# Side-chain swaps in a helical minibinder against a YhcG N-terminal domain-containing protein

Target, a Bacillota YhcG N-terminal domain-containing protein (possibly just one domain of it): MTNKLSKYVKTDSVFEDACNIIETAQKVAYSVVDLTLVHRNWHLGKRITDEELKGESRAEYGAEVIKKLSKDLNAQYGRVYTKTNLYNFYSFYKMYPEIFHLKSGKFKIC

Starting binder, 63 residues: GNEEHREDVRMKKVMYLIFDQHAEELRQKIEAGEDTPEVRKKYAKAKRMAAKAYKDYKEAENQ

A model of the two together, with the target as the first chain:
């Protein structure tokens, strides 16, 4: 942990101190993975929204964008990119449309 | 494979936490006095999306 959790309290127990160090490092690693997923999902949502705005019938075109993209992404990368998941990414972007939401530490997923 | 499953479960948890945080932000706006039909409607939607995301996450976790 390079910020709030980087300061380890030394105790009389080598084993307990070692466990805390190991668990803290694991928490940091998971936080990095989760943050990357948040950024990916937001950018996917933005790209879907940008495409939706090109359509004349917003709701129908947006649903078509998600359906087609889901089919293509599932073929390329697997089942993570279902229509449900893409709709959630789209909704996420709509809730937080400014890039500063990603950079502010707002999403403390861990 | 098993790695694809773990990635899917982790992603669904992330989406639940995002929608839950948004719902909490809206709840706090209502409590602080920003209690309009528009905010209430957004809050209800966020709660609904969080609930569905939680269900999806737990179903994936149990597979």
């Amino acid at each position: 942990m390079t910020n709030k959790l980087s300061k380890y309290v030394k105790t009389d127990s080598v084993f307990e101190d070692a466990c805390n160090i190991i668990e803290t490092a694991q928490k940091v690693a998971y936080s990095v993975v989760d943050l990357t997923l948040v950024h990916r999902n937001w950018h996917l949502g933005k790209r879907i929204t940008d495409e939706e705005l090109k359509g004349e019938s917003r709701a129908e075109y947006g649903a078509e964008v998600i359906k087609k993209l889901s089919k293509d992404l599932n073929a390329q990368y697997g089942r993570v990119y279902t229509k449900t998941n893409l709709y959630n990414f789209y909704s996420f972007y709509k809730m937080y449309p400014e890039i500063f939401h990603l950079k502010s530490g707002k999403f403390k997923i861990c | 494979g098993n790695e694809e499953h773990r990635e899917d479960v982790r992603m669904k948890k992330v989406m639940y936490l995002i929608f839950d945080q948004h719902a909490e932000e809206l709840r706090q706006k209502i409590e602080a006095g920003e209690d309009t039909p528009e905010v209430r409607k957004k809050y209800a939607k966020a709660k609904r999306m969080a609930a569905k995301a939680y269900k999806d996450y737990k179903e994936a976790e149990n597979q």

The target site combined a hydrophobic surface (Phe89, Phe92, Met95, Tyr96, Phe107, Ile109) with polar and charged residues such as Asp34, Arg40, Asn41, Arg79 and Lys106. The binder's first helix lay along it, with Met15 resting on Phe89 and Phe92, while Met49 from the second helix met the target's Tyr87 and Ser91. All structures and outcomes here were computed, and none was measured in a laboratory.

## Aspartate 8 to tyrosine

Swapping aspartate 8 to tyrosine, in the binder's first helix, was predicted to weaken binding sharply. Asp8 had only grazed the target's Arg79, Val80 and Asn85. The tyrosine packed against Arg79 and Val80, but the binder's Met15 lost contact with Phe92. The bulky ring may have unsettled the helix's fit, and it removed a negative charge beside an arginine.

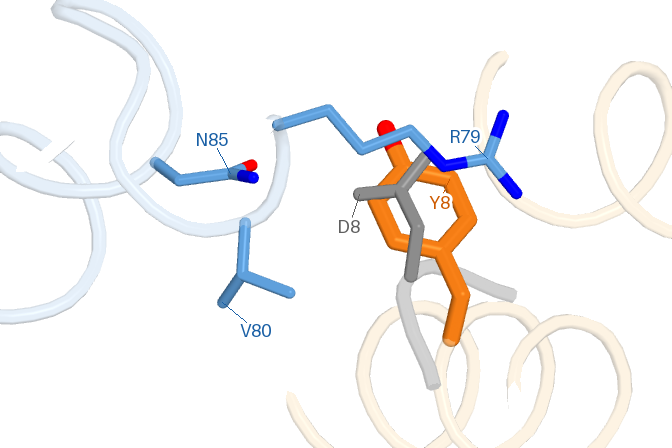
Aspartate 8 to tyrosine near Arg79, Val80 and Asn85, with the old side chain gray, the new one orange and target residues blue. The close-ups each come from a single predicted structure, whose polar contacts are dashed; the description keeps to bonds found in a majority of the models.

## Histidine 22 to isoleucine

Changing histidine 22 to isoleucine was expected to hurt. His22 had packed against the target's Met95 and Tyr96 and hydrogen-bonded to Tyr96. Isoleucine lay against Phe92 and Met95 but could not supply that bond, and the binder's Glu25 also lost its hydrogen bond to Tyr96. Hydrophobic contact apparently could not replace these polar links.

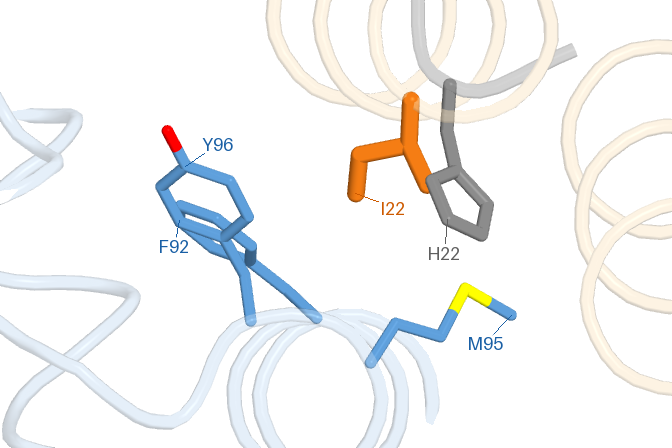
Histidine 22 to isoleucine, with the target's Phe92, Met95 and Tyr96.

## Glutamate 7 to serine

The glutamate 7 to serine variant was predicted to diminish binding greatly, and its placement on the target became uncertain. Glu7, early in the first helix, had formed a salt bridge with the target's Arg40 and leaned on Val80. Short, uncharged serine probably could do neither job.

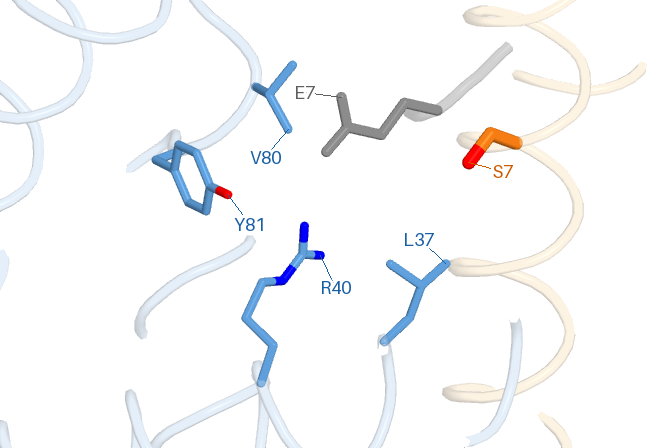
Glutamate 7 to serine, with the target's Leu37, Arg40, Val80 and Tyr81.

## Glutamate 25 to aspartate

Shortening glutamate 25 to aspartate was predicted to weaken binding. Aspartate kept both the hydrogen bond to the target's Tyr96 and the salt bridge to Lys106, but no longer packed against Tyr96. Glutamate's extra methylene seemed to matter alongside its charge.

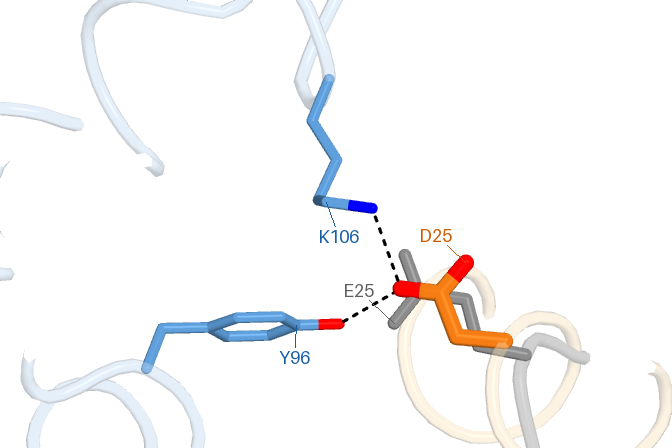
Glutamate 25 to aspartate, with the target's Tyr96 and Lys106.

## Glutamine 21 to glutamate

Swapping glutamine 21 to glutamate was expected to hurt considerably. Gln21 had rested on the target's Lys106 and hydrogen-bonded to its backbone. Glutamate touched Lys106 and Phe107 but lost the bond. An amide can donate hydrogen to a backbone carbonyl while a carboxylate cannot, a likely reason that an acid fared poorly even beside a lysine.

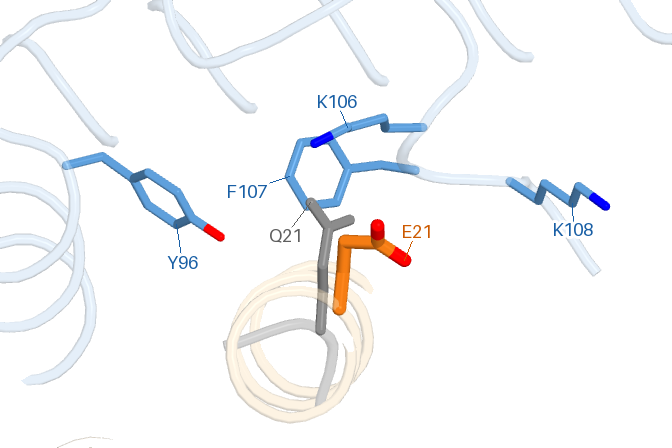
Glutamine 21 to glutamate, with the target's Tyr96, Lys106, Phe107 and Lys108.

## Phenylalanine 19 to valine

With phenylalanine 19 changed to valine, binding was predicted to weaken greatly, and no reliable bound arrangement emerged. The ring had spanned Asn88, Ser91, Phe92 and Met95 along a target helix. Valine was presumably too small to cover that surface.

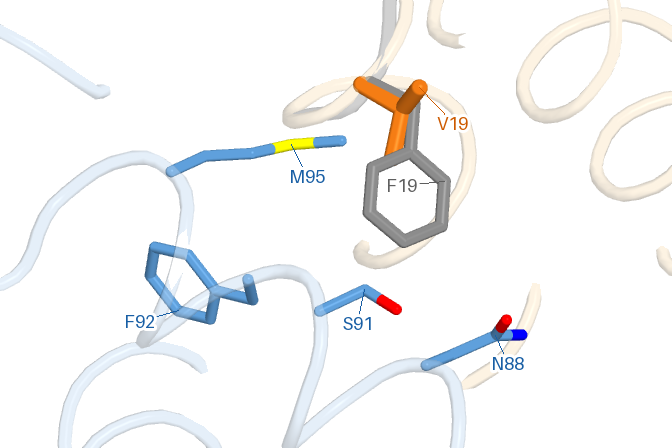
Phenylalanine 19 to valine, laid onto the earlier design's pose, with the target's Asn88, Ser91, Phe92 and Met95.

## Lysine 45 to glutamine

In the binder's second helix, lysine 45 to glutamine was predicted to diminish binding severely, leaving the complex poorly defined. Lys45 had made only glancing contact with the target's Tyr87, so its contacts did not explain the result.

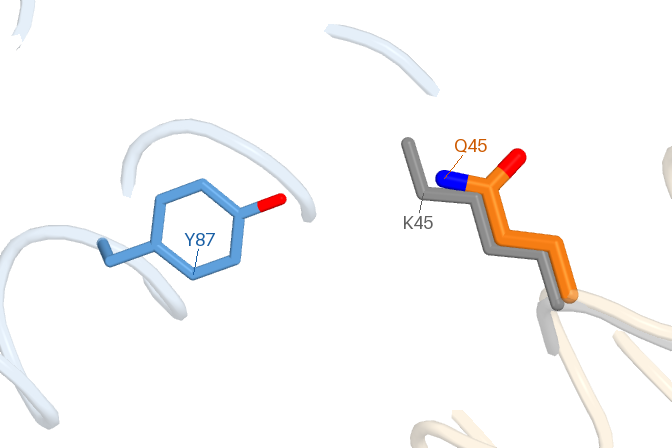
Lysine 45 to glutamine, with the target's Tyr87.

## Lysine 13 to arginine

Swapping lysine 13 to arginine was predicted to boost binding. Lys13, in the first helix, had no consistent partner on the target, whereas arginine hydrogen-bonded to the backbone of Ile109. Its broad guanidinium group may have reached polar partners more readily while keeping the positive charge. This variant became the best design so far, and Arg13 was carried forward.

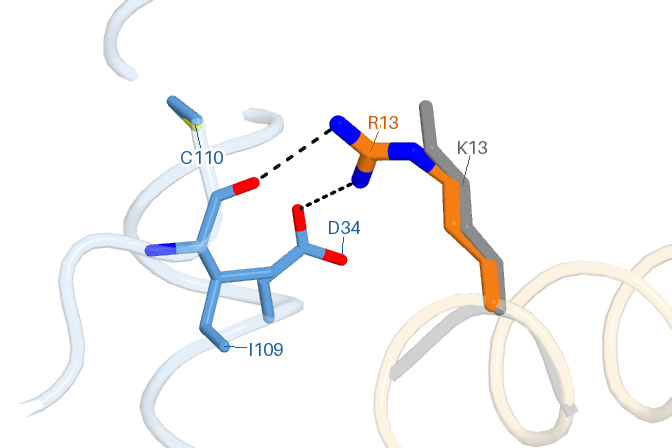
Lysine 13 to arginine, with the target's Asp34, Ile109 and Cys110.

## Isoleucine 18 to valine

Trimming isoleucine 18 to valine was expected to hurt substantially. Ile18 had packed against the target's Phe92, and valine touched both Phe92 and Phe107. However, the binder's Arg13 lost its bond to Ile109, and Met49 left the target's Ser91. The smaller side chain may have let the binder settle differently.

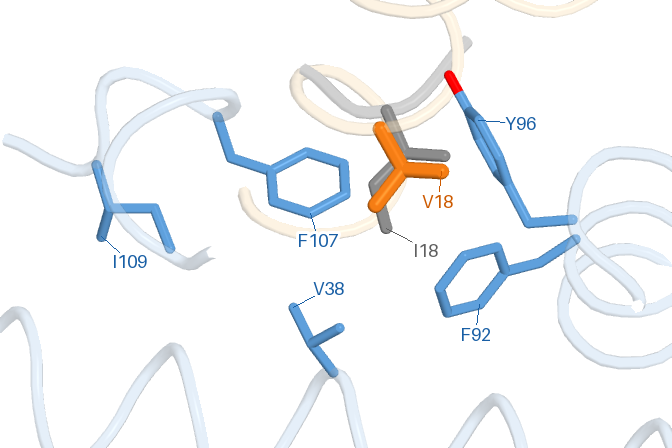
Isoleucine 18 to valine, with the target's Val38, Phe92, Tyr96, Phe107 and Ile109.

## Histidine 22 to isoleucine, with Arg13 present

Repeated on the best design so far, histidine 22 to isoleucine was predicted to weaken binding greatly. Isoleucine contacted the target's Phe92, Met95 and Tyr96, but histidine's hydrogen bond to Tyr96 was again missing, and the binder's Arg13 let go of Ile109. Both variants suggested that this position needed a hydrogen-bonding group.

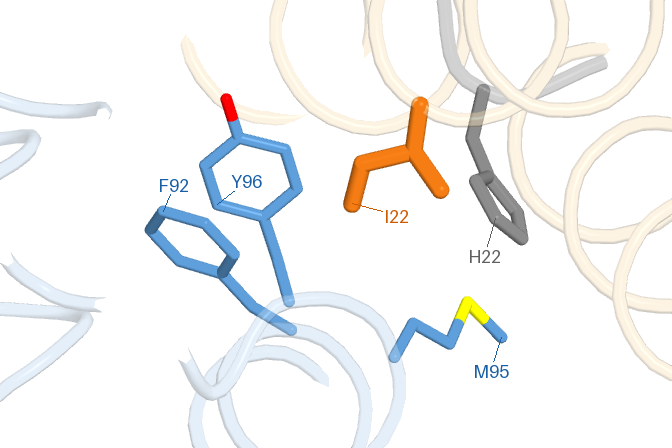
Histidine 22 to isoleucine in the Arg13 design, with the target's Phe92, Met95 and Tyr96.

## Arginine 10 to tryptophan

The swap of arginine 10 to tryptophan was predicted to diminish binding steeply. In the best design so far, Arg10 formed a salt bridge with the target's Asp34, hydrogen-bonded to the Tyr30 backbone and lay against Tyr30 and Leu37. Tryptophan offered only packing, against Tyr30 and Val33, which apparently could not make up for the lost polar contacts.

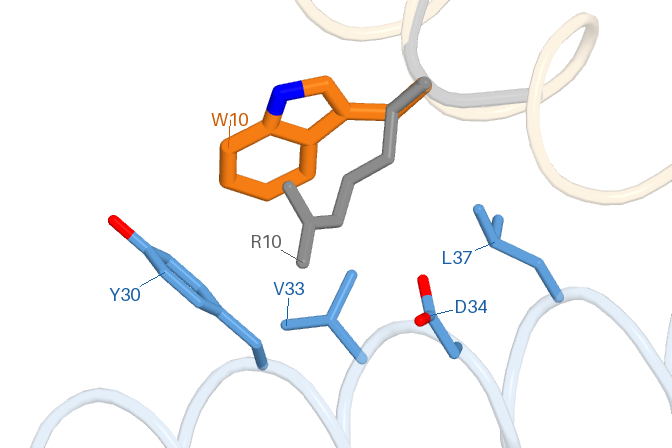
Arginine 10 to tryptophan, with the target's Tyr30, Val33, Asp34 and Leu37.

## Methionine 11 to asparagine

Changing methionine 11 to asparagine was expected to help. Met11 had packed against the target's Asn85 and Phe89. Asparagine kept the Phe89 contact and added hydrogen bonds to Arg40 and Asn41, suggesting that a small amide suited this partly polar spot. Although the binder's Arg13 lost its bond to Ile109, this variant, carrying Asn11 and Arg13, became the best design so far.

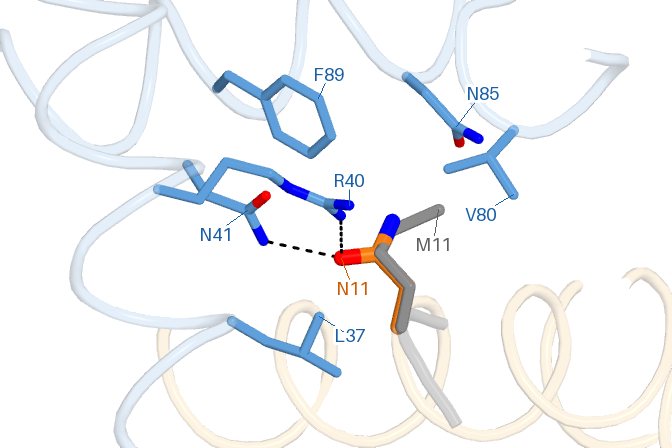
Methionine 11 to asparagine, with the target's Leu37, Arg40, Asn41, Val80, Asn85 and Phe89.

## Arginine 10 to glutamine

Binding was predicted to weaken when arginine 10 was swapped to glutamine. The shorter, neutral side chain merely brushed the target's Tyr30, Val33 and Leu37, giving up the Asp34 salt bridge and the Tyr30 backbone bond. Together with the tryptophan variant, this pointed to a need for both reach and positive charge.

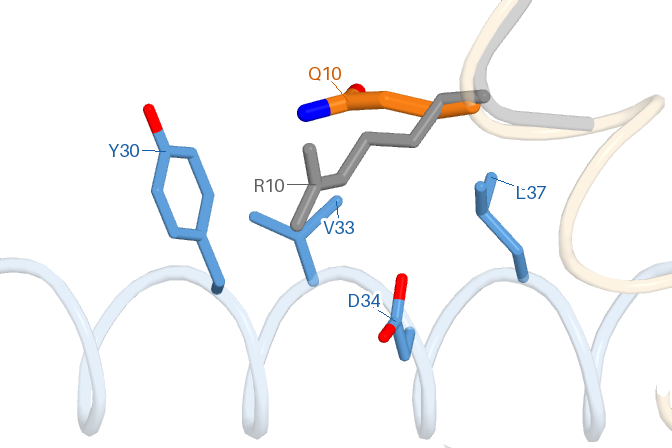
Arginine 10 to glutamine, with the target's Tyr30, Val33, Asp34 and Leu37.

## Glutamate 25 to leucine

The glutamate 25 to leucine variant was expected to hurt badly. Leucine hardly reached the target's Tyr96 and could keep neither the hydrogen bond to it nor the Lys106 salt bridge. Farther along the helix, the binder's Glu4 and Asp8 lost contacts with the target's Arg79. Aspartate's milder penalty, though in an earlier design, suggested that the acid was important and its length also contributed.

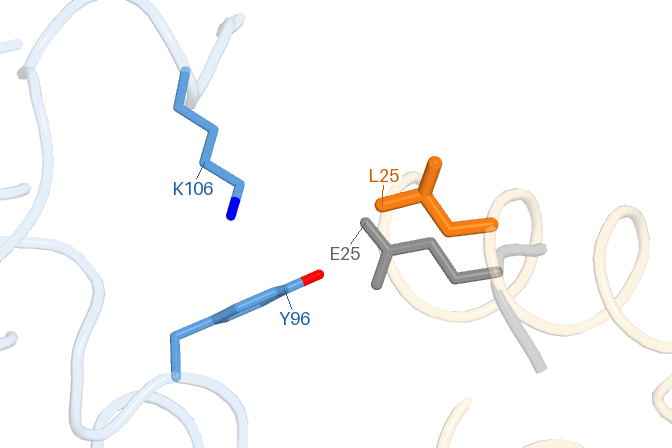
Glutamate 25 to leucine, with the target's Tyr96 and Lys106.

## Leucine 17 to proline

Swapping leucine 17 to proline was predicted to leave binding essentially unchanged. Leu17 had rested on the target's Ile109, whereas proline met Cys110, and the binder's Phe19 lost contact with Ser91 and Phe92. Proline usually disrupts helices, and the contacts did not explain this tolerance. Leucine was retained.

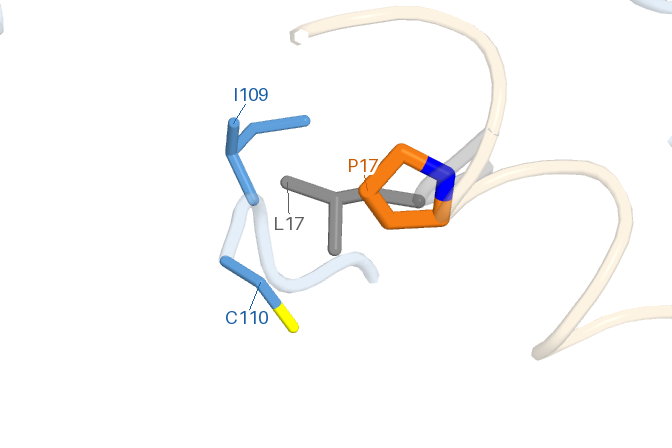
Leucine 17 to proline, with the target's Ile109 and Cys110.

## Leucine 17 to phenylalanine

Enlarging leucine 17 to phenylalanine was expected to make little difference. The ring kept leucine's contact with the target's Ile109 and also reached Phe107, as did the binder's Ile18. With proline tolerated too, packing by this position seemed not to limit the interface, and leucine again stayed.

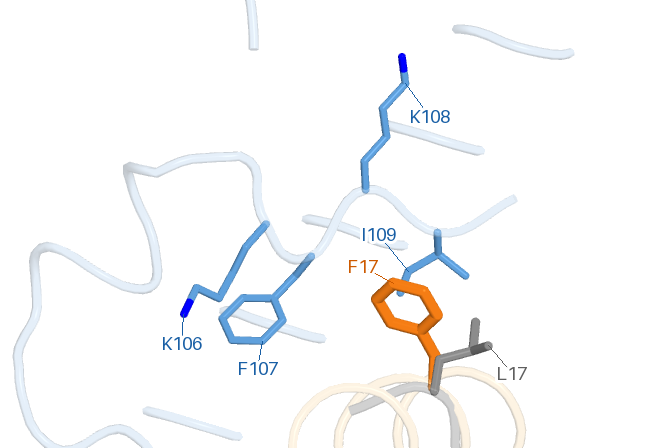
Leucine 17 to phenylalanine, with the target's Lys106, Phe107, Lys108 and Ile109.

## The resulting design

Best design overall: GNEEHREDVRNKRVMYLIFDQHAEELRQKIEAGEDTPEVRKKYAKAKRMAAKAYKDYKEAENQ

This design combined methionine 11 to asparagine with lysine 13 to arginine. It had a confidently modelled interface and was predicted to bind far more strongly than the starting binder. Here Arg13 formed a salt bridge with the target's Asp34, so its benefit could not be tied solely to the earlier Ile109 bond.

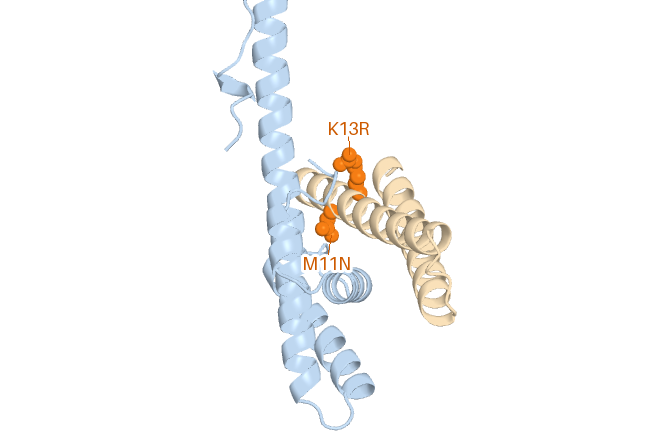
The whole final complex, with the target pale blue, the binder pale orange and the side chains that differ from the start as orange spheres.

## What this target wants from a binder

The predictions favored a helix with a hydrophobic middle and well-matched polar groups on either side. In the middle, the binder's Phe19 and Ile18 covered the target's Phe92 region, and both needed more bulk than valine. Met15 packed alongside them but was not varied.

Toward the start of the helix, the favored residues were glutamate at 7 for the target's Arg40, arginines at 10 and 13 near Asp34, and asparagine at 11 for Arg40 and Asn41. Toward the other end, they were glutamine at 21 for the Lys106 backbone, histidine at 22 for Tyr96, and glutamate at 25 for both Tyr96 and Lys106.

The predictions argued against trading polar contacts for hydrophobic packing at binder positions 10, 22 and 25, shortening the glutamates at 7 and 25, or placing an acid at 21 or tyrosine at 8. They also favored keeping Lys45, for unclear reasons, while position 17 tolerated very different side chains.